Engineer: The target is a bacterial addiction module antidote protein of the HigA family.

Target sequence: MIPEFAGTAESVSRDEGLYRPHPGDVFKRRCLSKSRLKQPEIAALMGISPKHLSRFINGHVSVQIELARKLESVTNISAAAWLNYQNAYDLYKTSSSKPAKQLIYG

Starting nanobody, numbered sequentially along the chain: QVQLVESGGGLVQPGGSLRLSCAASRSLSEFAYVGWYRQAPGKERESVASHINGETILYADSVKGRFTISRDNAKNTVYLQMNSLKPEDTAVYYCTTVSRGSLIESWGQGTQVTVSS

In silico complex, binder last:
Amino acid sequence: MIPEFAGTAESVSRDEGLYRPHPGDVFKRRCLSKSRLKQPEIAALMGISPKHLSRFINGHVSVQIELARKLESVTNISAAAWLNYQNAYDLYKTSSSKPAKQLIYG
Amino acid sequence: QVQLVESGGGLVQPGGSLRLSCAASRSLSEFAYVGWYRQAPGKERESVASHINGETILYADSVKGRFTISRDNAKNTVYLQMNSLKPEDTAVYYCTTVSRGSLIESWGQGTQVTVSS
Repeated sequence: MIPEFAGTAESVSRDEGLYRPHPGDVFKRRCLSKSRLKQPEIAALMGISPKHLSRFINGHVSVQIELARKLESVTNISAAAWLNYQNAYDLYKTSSSKPAKQLIYG
Repeated sequence: QVQLVESGGGLVQPGGSLRLSCAASRSLSEFAYVGWYRQAPGKERESVASHINGETILYADSVKGRFTISRDNAKNTVYLQMNSLKPEDTAVYYCTTVSRGSLIESWGQGTQVTVSS
């Protein structure tokens, strides 16, 4: 047992149950809403198809490293932050089915 | 600081043609985006044609088949050939760019295009 971590696994689990939007929703609300460019222009700047961008915005495409770098290239939000949005969403979506805790140490 | 100077606007009858030019003070290779916007009186500024990353060309649906964006890299100049002009094309046309990396936007002062019988 490692007793002295702030933000224990249990504490992190409670935060994981709170609603977290898909990163595409974050992009739509915080980035796209401020842009004068239309989705096809943004997709071209990112080097992806308009369909791929649309699917991301609508929650059908997850952020991986390559997409995170492309999002960073067209926003003031880092690739790491985009990956964190995705991780938060994924943990939220699986919070009701997470495995029972079974420590492999102490 | 990028300077963009548009020229080639004017008065033309419906069905006519105009060619707009936009001379940039820097190499076009420095831009991730070069393109044309227009703004009619009382309306929002809208994208007309764009050339993105030297590869992708996009047009507004209302101008497809009538307008052609092109460029001359040696002259640092972007063009908009406008054919089959209609009264609804009447607007101030702006050359605009977005710099690679920094994503800084630059705009010309605009050139008036008037299509009227």

Analyst: Every structure and effect on binding here comes from a model's prediction of the interface, not from measurement.

Engineer: What does p.Thr96His + p.Leu103Ile do in the binder's CDR3?

Analyst: It ranks lower than the starting design, which remains the current lead. Neither is placed reliably on the target, so contacts cannot explain the difference.

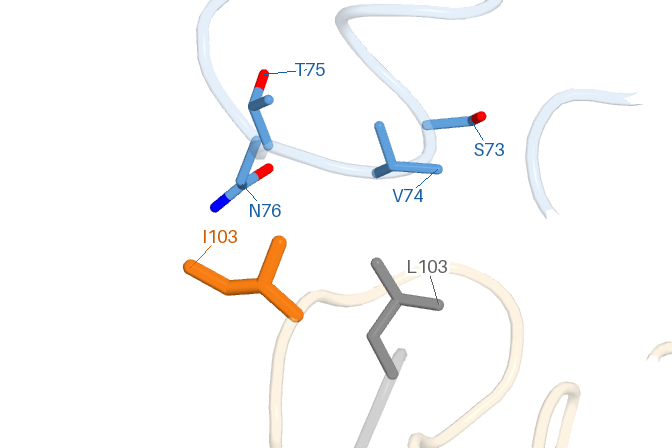
p.Leu103Ile is shown with the old side chain in gray, the new in orange, and target Ser73 to Asn76 in blue. Each close-up shows one of several predicted models, with close polar atoms joined by dashes; the text counts only contacts that most of the models share.

Engineer: And p.Ile52Phe + p.Leu58His in CDR2?

Analyst: This mutant is a poorer predicted binder and is dropped. Rings replace two aliphatic side chains, but there is still no dependable binding geometry to interpret.

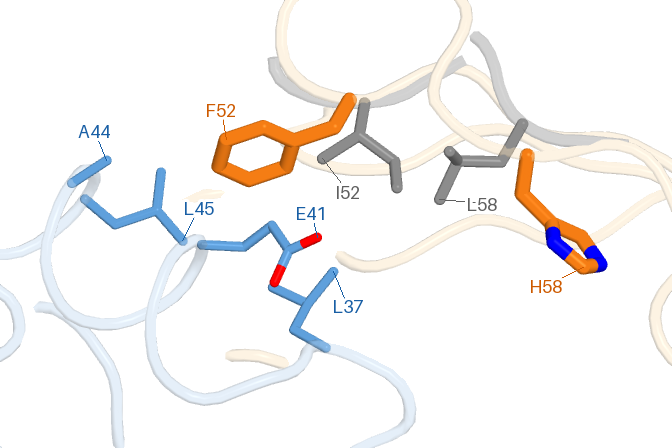
p.Ile52Phe + p.Leu58His appears near target Leu37, Glu41, Ala44 and Leu45, with the old binder overlaid on the new pose.

Engineer: What about p.Ala32Pro in CDR1?

Analyst: It is predicted to strengthen binding greatly and becomes the current lead. The nanobody now takes a definite position, with its Pro32 against target Leu45. Proline offers a nonpolar ring and restricts the backbone, so it may both cover the leucine and steady the loop.

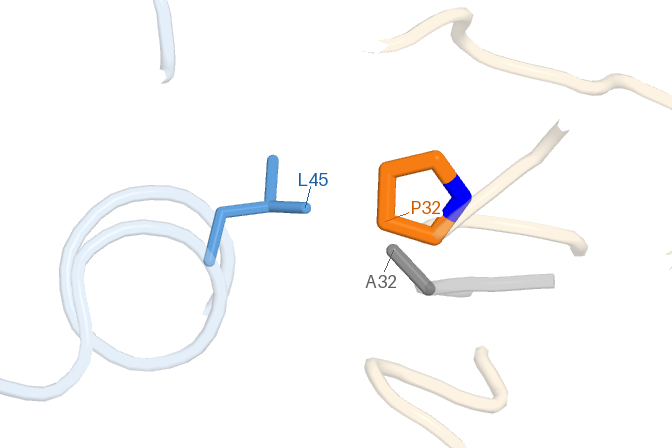
p.Ala32Pro is shown beside target Leu45.

Engineer: On that background, how does p.Leu58Arg + p.Glu105Trp fare?

Analyst: It ranks far lower. In the current lead, CDR2 Leu58 rests against target Pro40 and Glu41, and CDR3 Glu105 against target Arg36 and Leu37. The mutant has no reliable placement, and either larger side chain could be responsible.

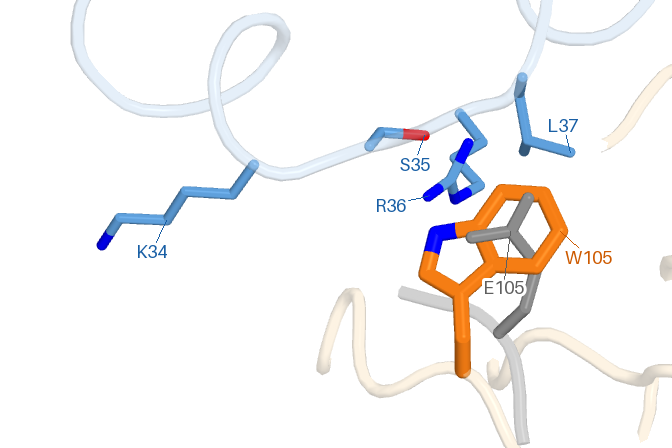
p.Glu105Trp is overlaid on the earlier pose beside target Lys34 to Leu37.

Engineer: What happens with p.Gly101Ile in CDR3?

Analyst: Predicted binding weakens sharply. Binder Gly101 forms a backbone-to-backbone hydrogen bond with target Ser73, whereas Ile101 holds no consistent contact. Binder Tyr33, Val98 and Leu103 also lose their packing with target Leu45, Leu37 and Phe27, respectively. A new salt bridge from binder Glu105 to target Arg36 does not compensate. Branching close to the backbone may distort the loop.

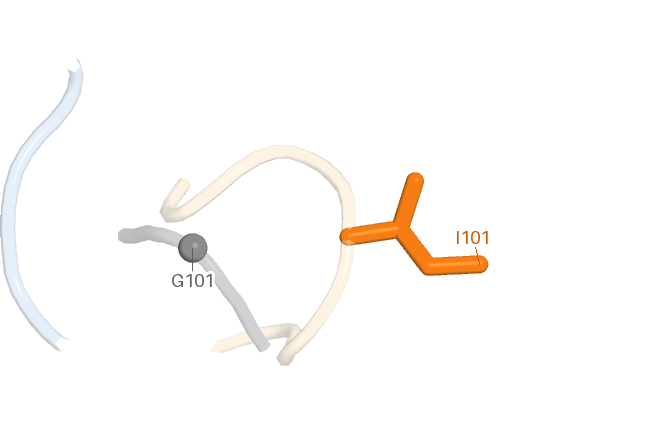
p.Gly101Ile is shown with the old binder overlaid on the new pose and no target residue within drawing range.

Engineer: And p.Tyr33Phe in CDR1?

Analyst: It ranks about level, so the current lead stays. Both rings lie against target Leu37, Glu41 and Leu45. Target Glu41 loses hydrogen bonds from binder Tyr33 and Ser50 but gains one from framework Tyr37, which stops packing against target Arg36. The hydroxyl at binder position 33 therefore looks dispensable.

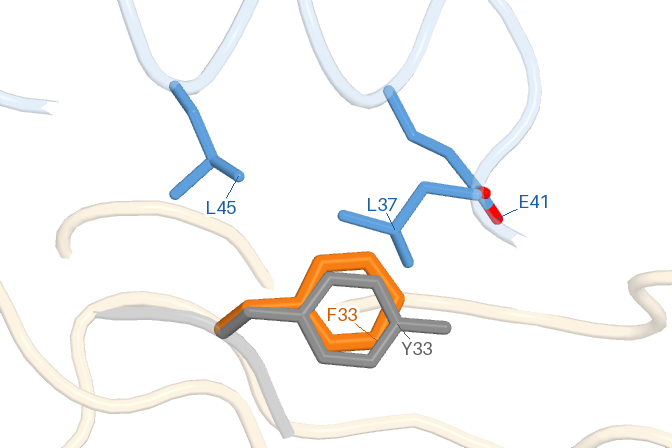
p.Tyr33Phe is shown with target Leu37, Glu41 and Leu45.

Engineer: How does p.Pro32Met compare?

Analyst: It is a far poorer predicted binder. Proline's contact with target Leu45 gives way to an uncertain docking. Methionine is also nonpolar, which suggests that proline's shape or rigidity matters more than hydrophobicity alone.

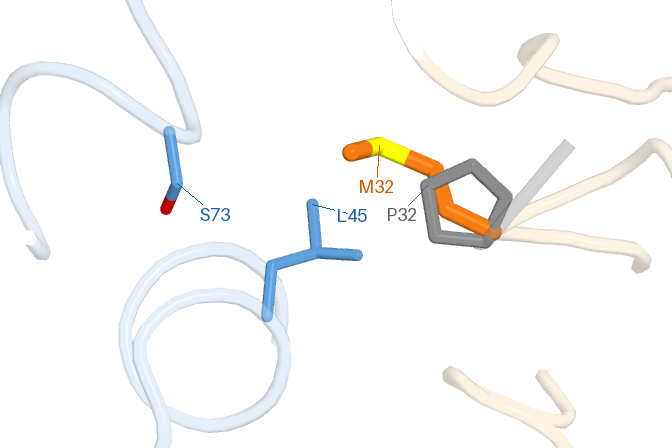
p.Pro32Met appears near target Leu45 and Ser73.

Engineer: What does p.Tyr33Ile do?

Analyst: It is predicted to weaken binding greatly, and the nanobody loses its defined position. A shorter, branched side chain probably cannot span target Leu37, Glu41 and Leu45 as either aromatic ring does.

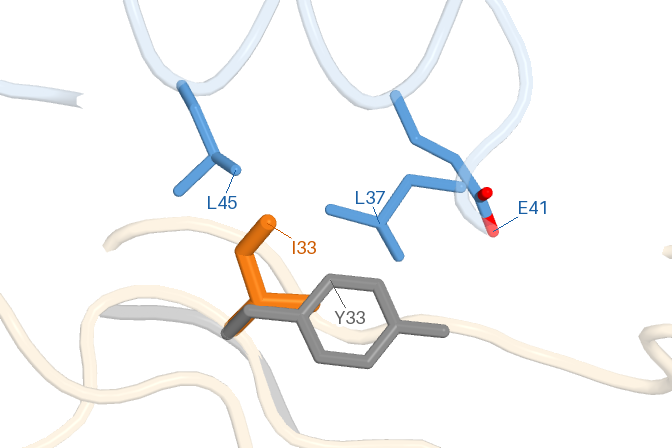
p.Tyr33Ile is overlaid on the earlier pose with target Leu37, Glu41 and Leu45.

Engineer: And p.Tyr33Asn + p.Glu105Thr?

Analyst: That mutant ranks far lower, with no trustworthy docking. Small polar residues replace the binder's ring over target Leu37, Glu41 and Leu45 and its glutamate beside target Arg36. Losing the ring is a plausible cause, but the two effects cannot be separated.

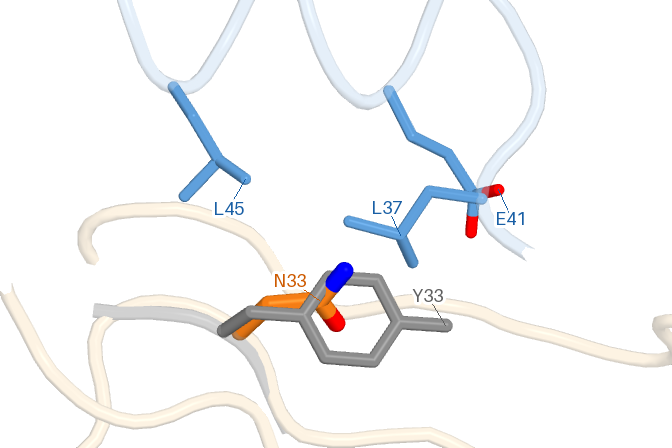
p.Tyr33Asn is shown beside target Leu37, Glu41 and Leu45.

Engineer: What about p.Leu103Thr in CDR3?

Analyst: Predicted binding falls steeply. Binder Leu103 nestles against target Phe27, Ile42 and Val74, and its backbone hydrogen-bonds to target Ser35. Thr103 keeps no stable contact, probably being too short and polar for this hydrophobic patch. Binder Tyr33, Val98 and Ile104 also lose packing with target Leu45, Leu37 and Lys34, respectively. Target Arg36 gains hydrogen bonds from binder Tyr37 and Thr96 and a salt bridge from binder Glu105, without offsetting the losses.

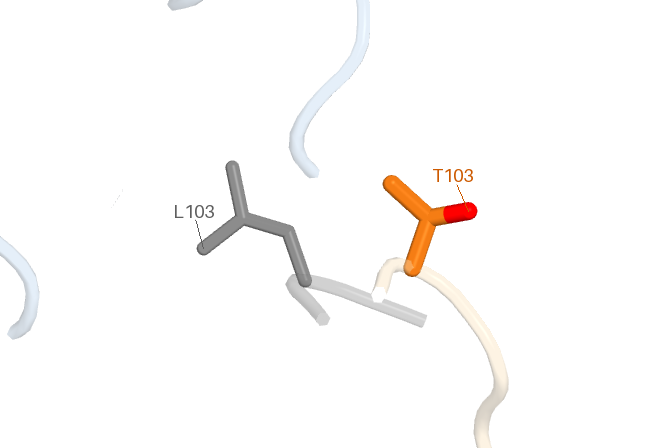
p.Leu103Thr is shown with the old binder overlaid on the new pose and no target residue near enough to draw.

Engineer: Next along that loop, how does p.Ile104Val + p.Glu105Lys fare?

Analyst: It is a much poorer predicted binder and cannot be placed with confidence. Valine shortens the side chain that meets target Lys34, while lysine brings positive charge to the position beside target Arg36. Reduced packing, repulsion or both could contribute.

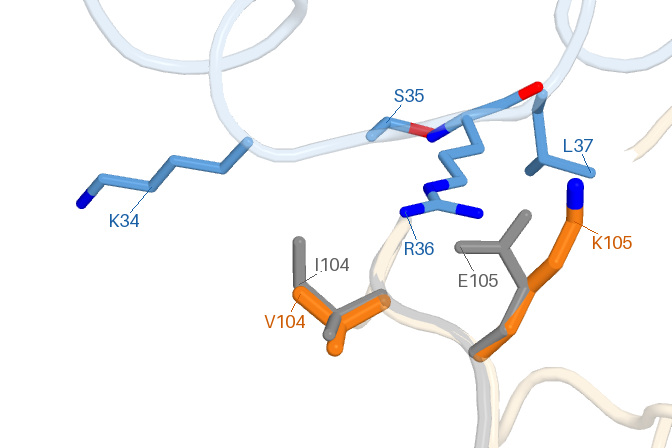
p.Ile104Val + p.Glu105Lys appears with target Lys34 to Leu37.

Engineer: And p.Ser50Trp + p.Ser102Gly?

Analyst: The pair ranks far lower, leaving the docking unresolved. In the current lead, CDR2 Ser50 hydrogen-bonds to target Glu41, while CDR3 Ser102 only grazes target Ser73, Val74 and Thr75. Tryptophan may crowd the interface, or glycine may loosen the loop.

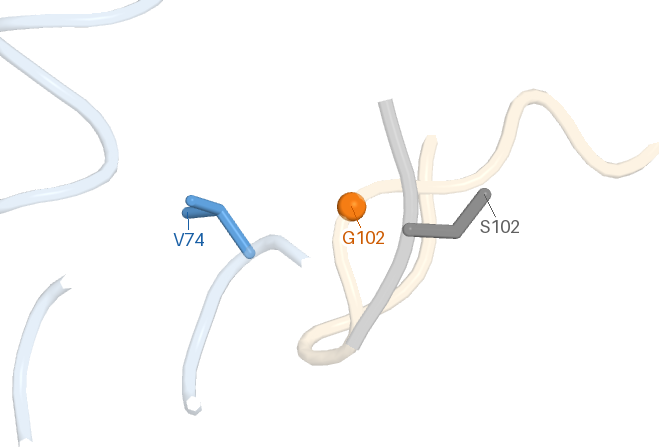
p.Ser102Gly is overlaid on the earlier pose near target Val74.

Engineer: What happens with p.Tyr33Arg?

Analyst: Binding is predicted to be much weaker, and no clear arrangement emerges. Arginine could in principle pair with target Glu41, but it apparently cannot replace an aromatic ring against target Leu37 and Leu45.

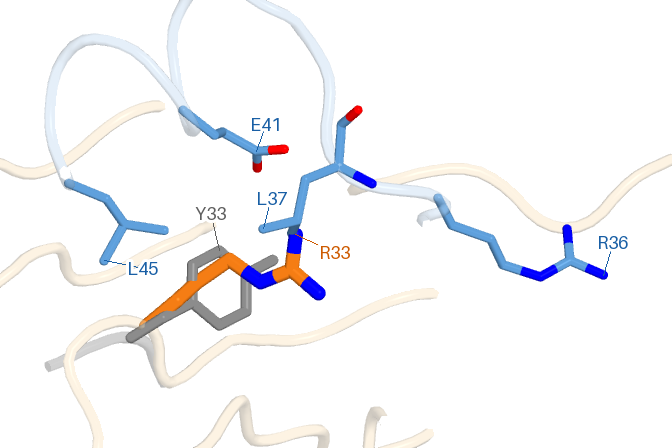
p.Tyr33Arg is overlaid on the earlier pose with target Arg36, Leu37, Glu41 and Leu45.

Engineer: How about p.Gly101Glu?

Analyst: It ranks far lower. The geometry that joins binder Gly101 to the backbone of target Ser73 is no longer reliably predicted. Repulsion from nearby target Glu72 is one possible reason.

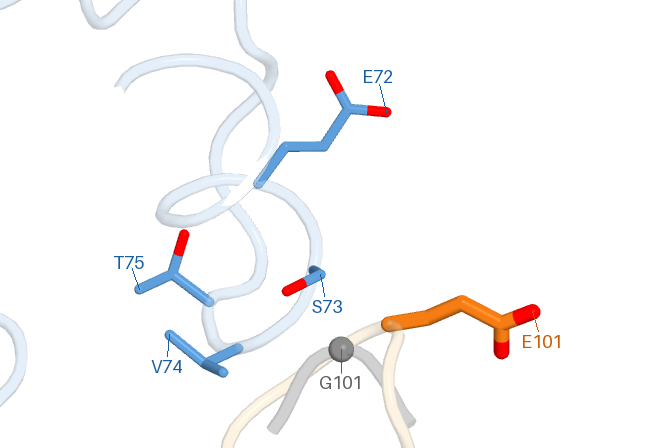
p.Gly101Glu is shown beside target Glu72 to Thr75.

Engineer: What does p.Leu58Ile + p.Glu105Leu do?

Analyst: This mutant is a better predicted binder, so both substitutions join Pro32 in the current lead. Binder Ile58 keeps the contacts with target Pro40 and Glu41. Binder Leu105 still meets target Arg36 but no longer Leu37, and binder Tyr33 loses its packing with target Leu45. Leucine may suit the aliphatic stem of Arg36, but the contacts do not explain the gain, and neither substitution can be credited alone.

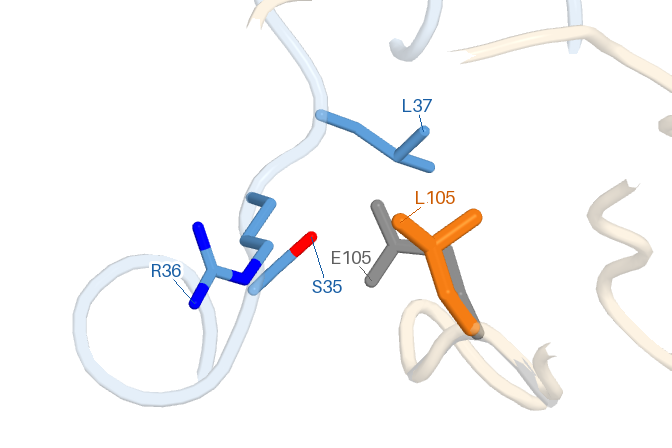
p.Glu105Leu appears with target Ser35, Arg36 and Leu37.

Engineer: And p.Gly101Arg?

Analyst: It ranks higher and becomes the current lead. Binder Arg101 retains the backbone hydrogen bond with target Ser73, adds packing against target Glu72, and hydrogen-bonds to the backbone of target Thr75. Glycine is thus not essential. A flexible, positive side chain may fit near Glu72 where branched isoleucine and negative glutamate do not, although those two mutants come from an earlier lead.

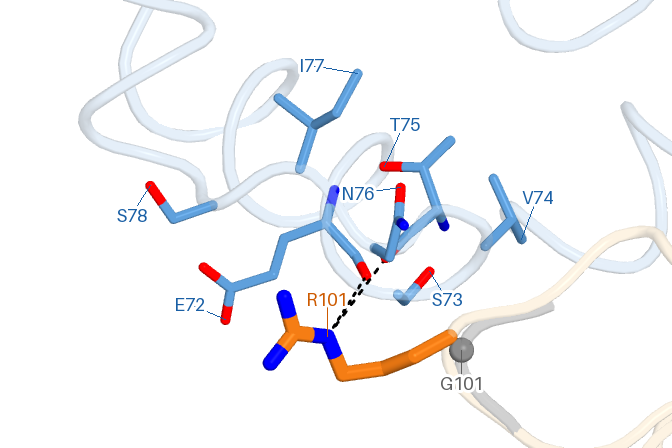
p.Gly101Arg is shown with target Glu72 to Ser78.

Engineer: What about p.Leu103Asn?

Analyst: It is predicted to weaken binding greatly. Binder Leu103 contacts target Phe27, Leu37, Ile42 and Val74, with its backbone bonded to target Ser35, whereas the mutant has no dependable placement. Asparagine is close to leucine in size but polar, which points to a need for hydrophobic packing.

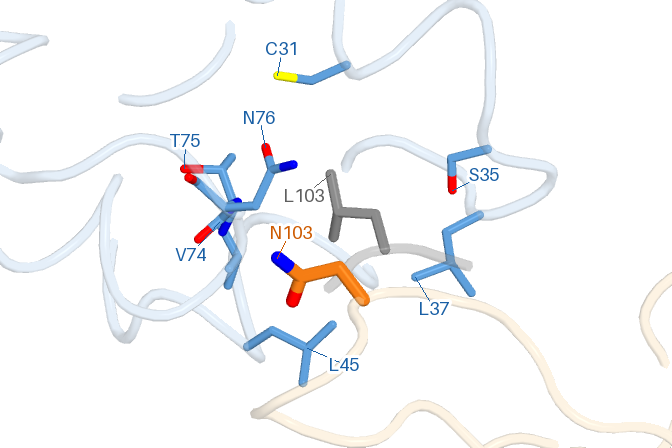
p.Leu103Asn is overlaid on the earlier pose among target residues including Ser35, Leu37 and Val74.

Engineer: Which design ranks highest overall?

Analyst: The one carrying p.Ala32Pro + p.Leu58Ile + p.Gly101Arg + p.Glu105Leu. It is a far better predicted binder than the start, with a confidently modelled interface.

Final sequence: QVQLVESGGGLVQPGGSLRLSCAASRSLSEFPYVGWYRQAPGKERESVASHINGETIIYADSVKGRFTISRDNAKNTVYLQMNSLKPEDTAVYYCTTVSRRSLILSWGQGTQVTVSS

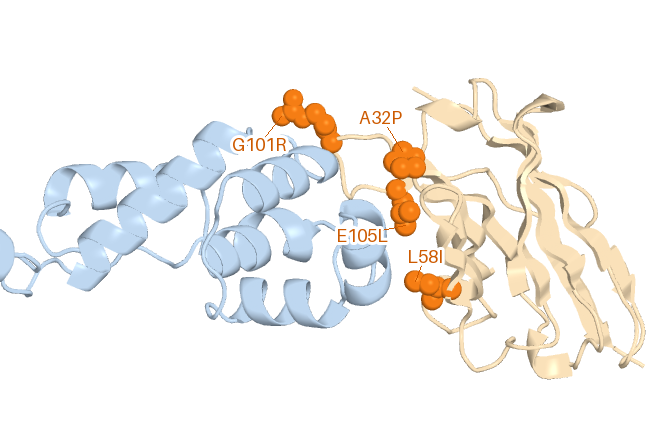
The whole complex shows the target in pale blue, the binder in pale orange, and side chains that differ from the start as orange spheres.

Engineer: So what does this target want from a binder?

Analyst: The predictions favor well-shaped nonpolar contacts. Binder Leu103 covers target Phe27, Leu37, Ile42 and Val74, binder Pro32 meets target Leu45, and an aromatic ring at binder position 33, tyrosine or phenylalanine, lies against target Leu37. At binder position 101 they favor arginine, which reaches target Glu72 and Thr75 while keeping the backbone bond to Ser73. Binder Ile58 and Leu105 are favored as a pair, the first beside target Pro40 and Glu41, the second beside target Arg36.

In support, CDR2 Ser50, Ile52, Asn53 and Thr56 engage the target helix bearing Glu41, Ala44 and Leu45. Binder Ile104 meets target Lys34, and framework Tyr37 and Trp107 rest against target Arg36.

In the binder, the predictions disfavor methionine at 32, isoleucine or arginine at 33, isoleucine or glutamate at 101, and small polar residues at 103. They also argue against giving up hydrophobic packing for extra polar bonds to target Arg36.